# Nanobody design against a DUF3303 domain-containing protein

The target is a DUF3303 domain-containing protein from Autographiviridae.

Target sequence: MTRTYQLFLGRNIPTGGVVTDDQFDTFLQHVPFDGFTITDAVGYWKGEPEATKVLTVCTDVDDARVMQTAELYKGMFQQEAVAIQELPAMAFV

Starting nanobody, numbered sequentially along the chain: QVQLVESGGGLVQAGGSLRLSCAASGFIFSTENAYWYRQAPGKEREWVAAIAKSGGGTEYADSVKGRFTISRDNAKNTVYLQMNSLKPEDTAVYYCYVITRREYWGQGTQVTVSA

In silico complex, binder last:
């Protein structure tokens, strides 16, 4: 059984600065899925905008790699949390 | 059967060095990223270092940057953690970690850094 997962990867670093494109590319080397999509977005929290990357992947509902990918991003960039959205599976036609 | 076996831990004085090894078997190691985690007594397990399957893409927790180096030898199915300038706060059980469809953890190796 598959689901679609979206990881909302905020680019503000709490200790200062932002996740650079080079740093994000390094993170992508650890993304373990055969296929995924990266979307640029802007997140808002208490009226404050944050540049955000959204990682979208369709995989098995119990795939531990989804949480591991989020936890790695948290560790690399000192994030307090990473939002994960579970959605219905994609259709591939 | 997938196995991860850590070695190289021990007792060392502050400022010293240790090299940890993790020997992998039961899967194609060269197709997987590898990680080191550690757990100090009474604390949650924390990520320490990451290395991509290619041998690039190295990243470190802020607390160890500049002191620890992760590396891998895909021909030997082994990942390493070189730990330099060790501090008492580095005292922990160090775990090798790989994820495929499932999570795989080694049994851990104890590192104790005395003042």
């Amino acid at each position: 059984m598959t689901r679609t997962y979206q990881l909302f990867l905020g680019r503000n670093i709490p200790t200062g600065g932002v996740v650079t494109d080079d740093q994000f590319d390094t993170f992508l080397q650890h993304v373990p899925f055969d296929g995924f999509t990266i979307t640029d977005a802007v997140g808002y929290w208490k009226g404050e905008p944050e540049a955000t990357k959204v990682l979208t992947v369709c995989t098995d509902v119990d795939d531990a790699r989804v949480m591991q990918t989020a936890e790695l991003y948290k560790g690399m960039f000192q994030q307090e949390a990473v939002a994960i959205q579970e959605l219905p599976a994609m259709a591939f036609v | 059967q997938v196995q991860l076996v850590e070695s190289g831990g021990g007792l060392v004085q502050a400022g010293g060095s240790l090299r940890l090894s993790c020997a992998a078997s039961g899967f194609i190691f060269s197709t997987e990223n590898a990680y080191w985690y550690r757990q100090a007594p009474g604390k949650e397990r924390e990520w320490v270092a990451a290395i991509a399957k290619s041998g690039g893409g190295t990243e470190y927790a802020d607390s160890v940057k500049g002191r620890f180096t992760i590396s891998r030898d895909n021909a030997k199915n082994t990942v390493y953690l070189q730990m330099n300038s060790l501090k008492p706060e580095d005292t922990a059980v160090y775990y090798c970690y790989v994820i495929t469809r499932r999570e795989y953890w080694g049994q851990g190796t104890q590192v104790t850094v005395s003042a």

All the structures and changes in binding described here come from computation, and none has been measured.

Round 1. The paired replacements Y35F and G56R reduce predicted affinity for the target. In the starting design, the binder's Y35 in CDR1 hydrogen bonds to the target's H30 and Q68 and rests against Q68 and L72, all helical residues. G56, in CDR2, only grazes the target's Q29. Phenylalanine keeps the ring but drops the hydroxyl, while arginine puts a long, charged side chain where there was none. Either could be responsible, and the variant has no reliably modelled pose to help separate them. The starting design remains the current lead.

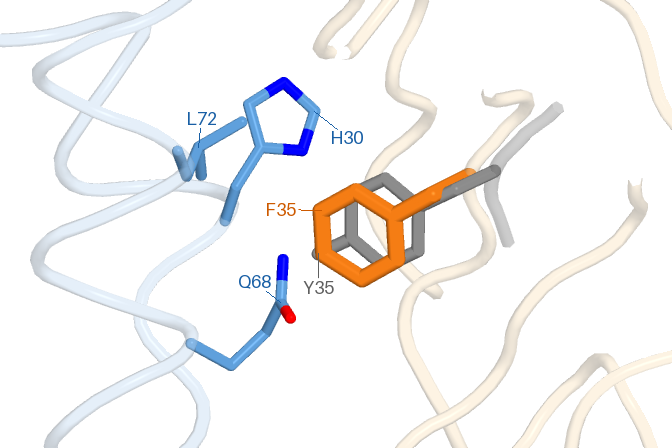
Y35F beside the target's H30, Q68 and L72, with the old side chain in gray, the new one in orange and the target's residues in blue. Here and below, any dashes link polar atoms that lie close in one sampled model; only those that persist from model to model count as bonds in the text.

Round 2. Following A52T, the binder is expected to bind less tightly than the current lead. The methyl group of A52, in CDR2, sits against the target's Q29. Threonine adds a hydroxyl and a branch close to the backbone, so it needs a little more room. The prediction does not settle on a placement for this variant, which leaves no contacts to explain the loss. The current lead keeps its alanine.

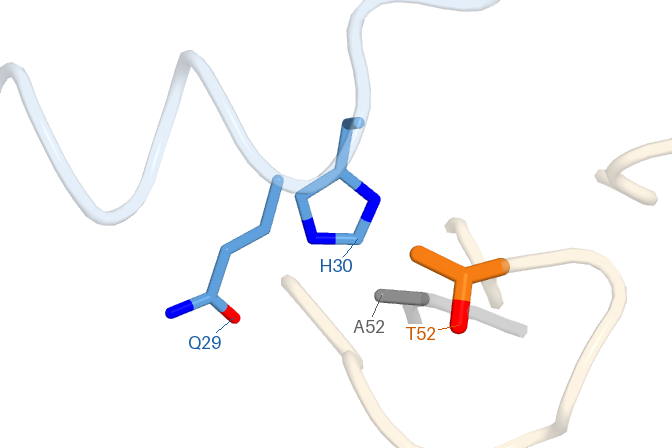
A52T with the target's Q29 and H30.

Round 3. Benchmarked against the current lead, the variant with Y35H and T58E ranks lower for predicted binding. Histidine can form hydrogen bonds, but it is shorter than the tyrosine that reaches the target's H30, Q68 and L72. In CDR2, glutamate brings a negative charge to a position where threonine only brushes the target's T26. The modelled complex is too uncertain to show what either new residue does, so the loss belongs to the pair. Neither is kept.

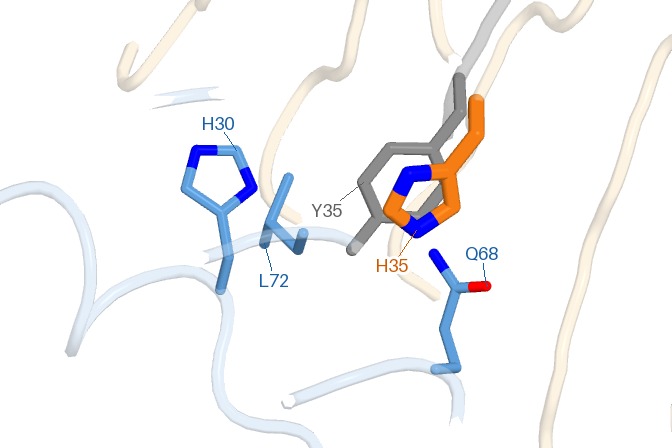
Y35H with the target's H30, Q68 and L72.

Round 4. With I99V and R102D, both in CDR3, the binder likely ranks above the current lead. Valine is one carbon smaller than isoleucine, yet it nestles against the same helical residues of the target: A64, R65 and Q68. The binder's R102 had no lasting contact, and D102 touches A64 only lightly. Between them, the binder's R101 gains a backbone-to-backbone hydrogen bond with A64. A smaller side chain may let the loop settle closer, or removing positive charge may help near the target's R65, but neither replacement is tested alone. Both are carried forward into the new current lead.

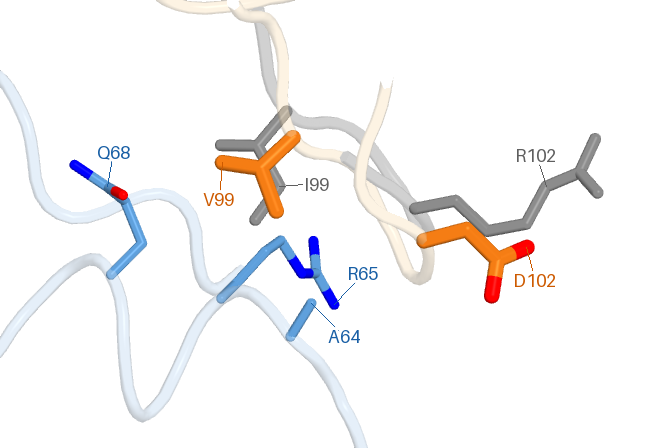
I99V and R102D with the target's A64, R65 and Q68.

Round 5. The E59L replacement is predicted to be roughly neutral for affinity. The binder's E59, in CDR2, lies against the target's T26 and M76. Leucine keeps those contacts and adds H30 and L72, a reasonable fit for a nonpolar side chain on a partly greasy surface. Over in CDR3, however, the backbone hydrogen bond from the binder's T100 to the target's R65 disappears. The gain and loss may cancel, and the glutamate's charge seems dispensable in this design. The current lead keeps E59.

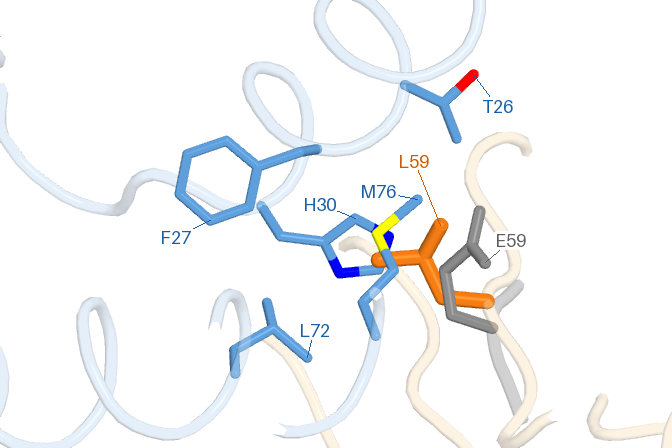
E59L with the target's T26, F27, H30, L72 and M76.

Round 6. Following Y35P, the binder is expected to bind far less tightly. In the current lead, Y35 leans on the target's Q68, although its earlier hydrogen bonds no longer appear. Proline removes the aromatic ring, restricts the backbone and cannot donate a backbone hydrogen bond. No dependable pose emerges, so the cause could be lost packing, a distorted base of CDR1, or both. Tyrosine stays.

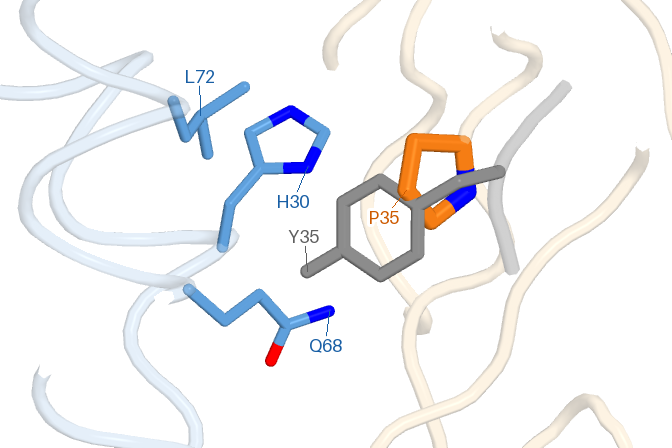
Y35P with the target's H30, Q68 and L72.

Round 7. Set against the current lead, the N33L variant ranks far lower for predicted binding. The binder's N33, in CDR1, hydrogen bonds to the backbone of the target's H30. Leucine is similar in size to asparagine, but its side chain cannot make that bond. The variant cannot be placed on the target with any certainty; a plausible reading is that the amide helps anchor CDR1. The replacement is dropped.

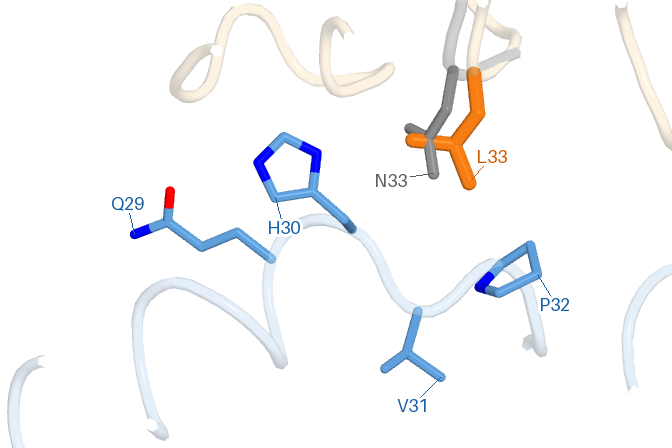
N33L with the target's Q29, H30, V31 and P32.

Round 8. With E59G and D102Y, the binder likely falls far below the current lead. Glycine removes the side chain that covered the target's T26 and M76 and makes CDR2 more flexible. Tyrosine exchanges a small acid in CDR3, just touching the target's A64, for a bulky ring. A gap at one site and crowding at the other are both conceivable, but the binding geometry is unresolved and the two effects cannot be separated. The current lead is unchanged.

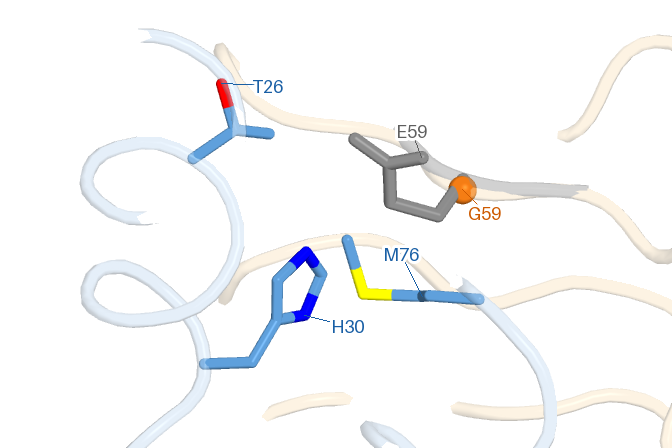
E59G, laid onto the earlier design's pose, with the target's T26, H30 and M76.

Round 9. The N33M replacement sharply reduces predicted affinity. Methionine is longer and more flexible than leucine, but it is likewise a poor substitute for the amide that bonds to the backbone of the target's H30. Again, no trustworthy pose is found. Two differently shaped nonpolar residues faring this badly suggests that the binder's position 33 needs its hydrogen bond. N33 stays.

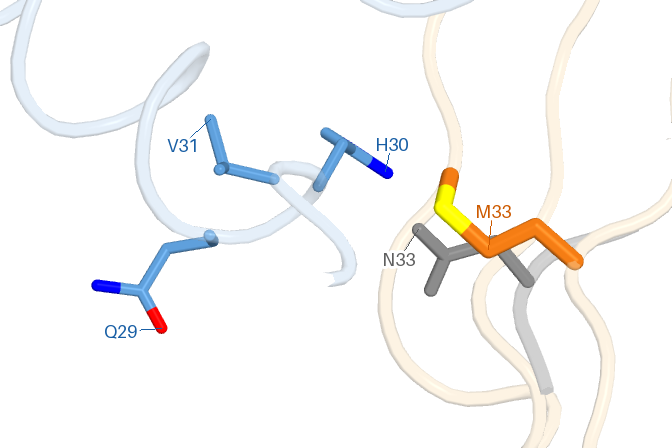
N33M with the target's Q29, H30 and V31.

Round 10. Following T100G, the binder is expected to hold the target less tightly. The binder's T100 bonds to the target's R65 through its backbone, and glycine preserves that bond. What goes missing is next door: the backbone hydrogen bond between the binder's R101 and the target's A64. Threonine's branched side chain probably helps hold CDR3 in shape, whereas glycine lets it move. A side chain can matter even when the backbone makes the contact, and T100 is retained.

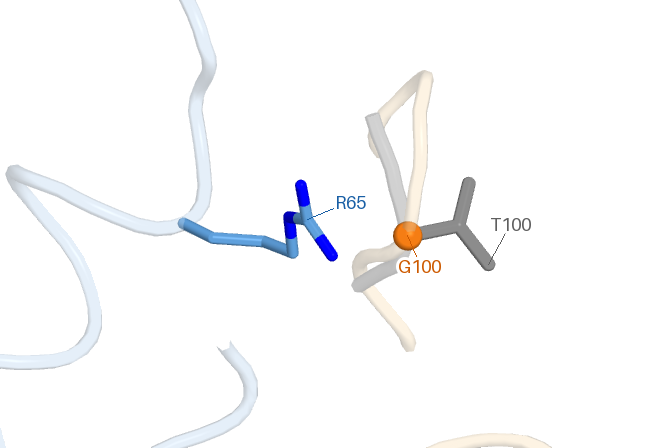
T100G with the target's R65.

Round 11. Compared with the current lead, the A52T variant ranks far higher for predicted binding. In this lead, the binder's A52 only skims the target's Q29 and H30, while threonine sits firmly against both. The binder's E59 also gains contact with H30, although the backbone of G57 loses its hydrogen bond to that residue. Threonine appears to fill some spare room.

The same replacement lowered predicted binding in round 2, and the only sequence differences between the two backgrounds are I99V and R102D. Those CDR3 changes may shift how the binder sits, opening space for threonine in CDR2. A replacement's value can therefore depend on residues in another loop. T52 joins the current lead.

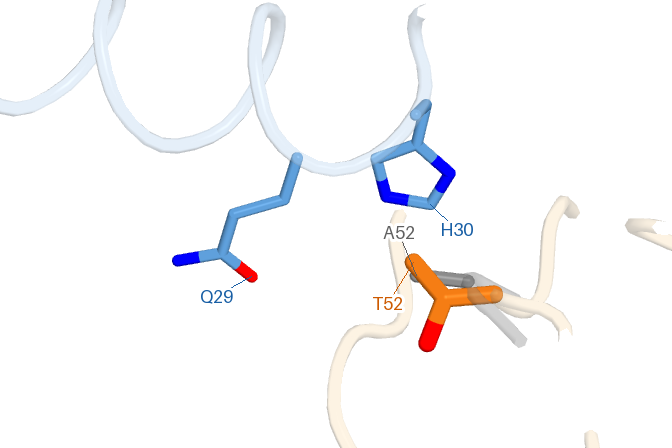
A52T with the target's Q29 and H30.

Round 12. With T52I and E59D, the binder likely ranks far below the current lead. Isoleucine is larger than the threonine fitted against the target's Q29 and H30, and it has no hydroxyl. Aspartate keeps the charge of the binder's E59 but shortens a side chain that now hydrogen bonds to the target's T26 and lies against H30 and M76. Too much bulk or too little reach could explain the result, but the model offers no firm pose and neither change is isolated. Both are discarded.

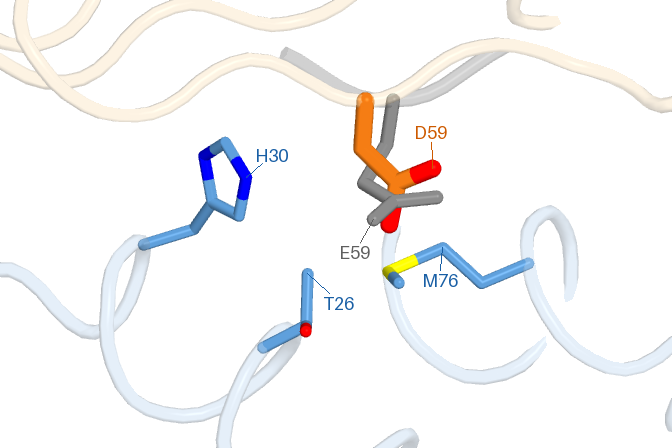
E59D with the target's T26, H30 and M76.

Round 13. The Y35Q replacement lowers predicted affinity. Glutamine forms a hydrogen bond with the target's Q68, where the binder's tyrosine had been packing against it. The new bond apparently does not make up for the lost ring. Tyrosine's broad surface may be part of its value, though the ring-bearing phenylalanine and histidine also ranked lower, each alongside a second change. The current lead keeps Y35.

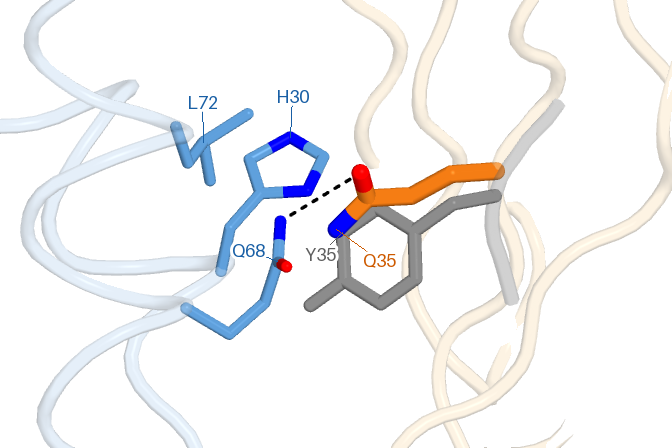
Y35Q with the target's H30, Q68 and L72.

Round 14. Following G57S, the binder is expected to bind more tightly. In the current lead, G57 in CDR2 makes only glancing contact with the target's Q29 and H30. Serine fits against both and hydrogen bonds to H30, restoring a polar link from this position that was lost in round 11. A small hydroxyl-bearing side chain seems well matched to these polar helix residues. S57 is carried into the current lead.

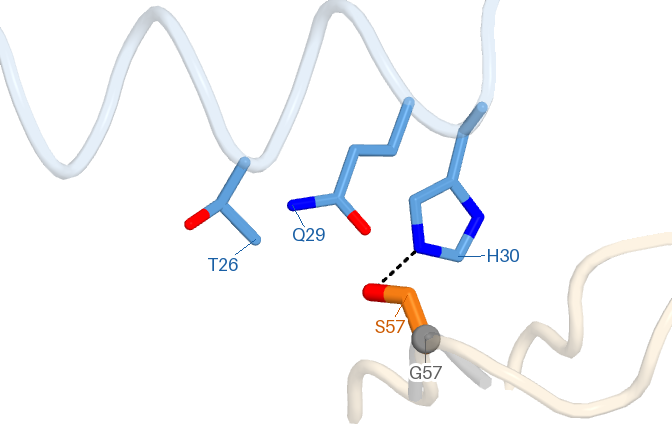
G57S with the target's T26, Q29 and H30.

Round 15. Benchmarked against the current lead, the S57I variant ranks far lower for predicted binding. Isoleucine still presses against the target's Q29 and H30, but it cannot keep serine's hydrogen bond to H30. The binder's R101 also no longer lies close to the target's R65, which should ease repulsion between their positive charges, yet that does not rescue the variant. The likely problem is a bulky nonpolar group at a site suited to a small polar one. Serine stays.

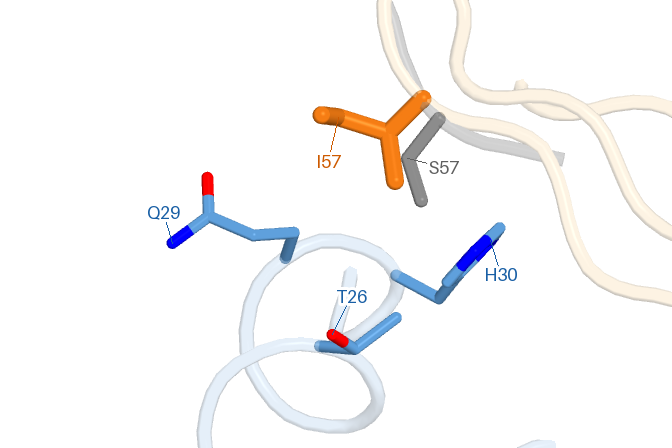
S57I with the target's T26, Q29 and H30.

Round 16. With E59W, the binder likely drops far below the current lead. The binder's E59 lies against the target's T26, H30 and M76, and tryptophan brings a large, rigid double ring to that space. Because leucine was tolerated in an earlier lead, size is a more plausible explanation than lost charge, although the variant's pose is too uncertain to confirm a clash. E59 is kept.

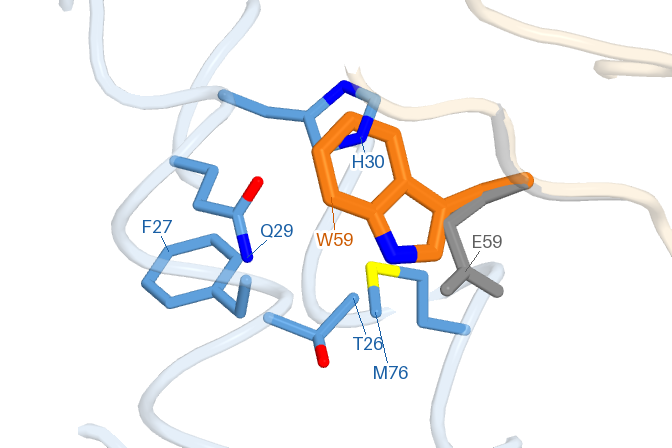
E59W, laid onto the earlier design's pose, with the target's T26, F27, Q29, H30 and M76.

The best design overall is the lead from round 14, carrying A52T, G57S, I99V and R102D. It ranks far above the starting nanobody for predicted binding, and its interface is modelled with confidence.

Final sequence: QVQLVESGGGLVQAGGSLRLSCAASGFIFSTENAYWYRQAPGKEREWVAAITKSGGSTEYADSVKGRFTISRDNAKNTVYLQMNSLKPEDTAVYYCYVVTRDEYWGQGTQVTVSA

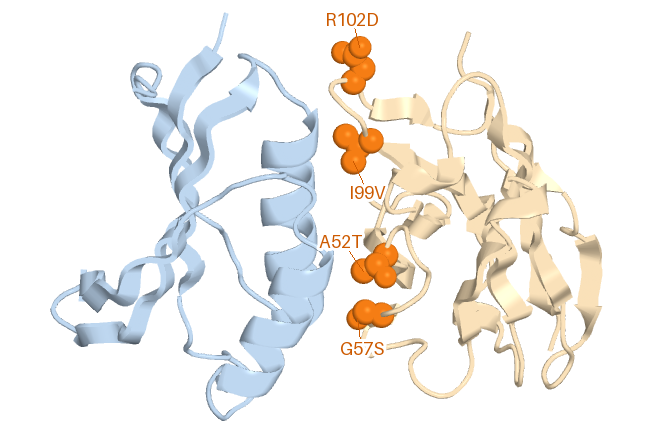
The whole final complex, with the target in pale blue, the binder in pale orange and the side chains that differ from the start as orange spheres.

So what does this target want from a binder? Around the target's Q29 and H30, the predictions favor small polar side chains: asparagine at binder position 33 to bond with the backbone of H30, serine at 57, and threonine at 52 once V99 and D102 are present. Beside the target's T26 and M76, they favor a medium-sized residue at binder position 59, with glutamate and leucine comparable in the one design where both were tried.

Around the target's A64, R65 and Q68, the predictions favor tyrosine at binder position 35, the V99 and D102 pair, and a T100 that keeps CDR3 positioned for backbone hydrogen bonds. The binder's R101 also forms a salt bridge with D60 on a target strand, despite lying near the like charge of R65. Other binder residues contribute in the final model, though none was varied: Y37 hydrogen bonds to the target's Q68 and Y97 rests against it, W47 covers L72, G75 and M76, and D62 hydrogen bonds to Q78.

On the binder, the predictions argue against nonpolar residues at 33, proline or glutamine at 35, isoleucine at 57, tryptophan at 59 and glycine at 100. They favor modest changes that close small gaps while preserving the anchoring hydrogen bonds, each judged in the sequence it will actually join.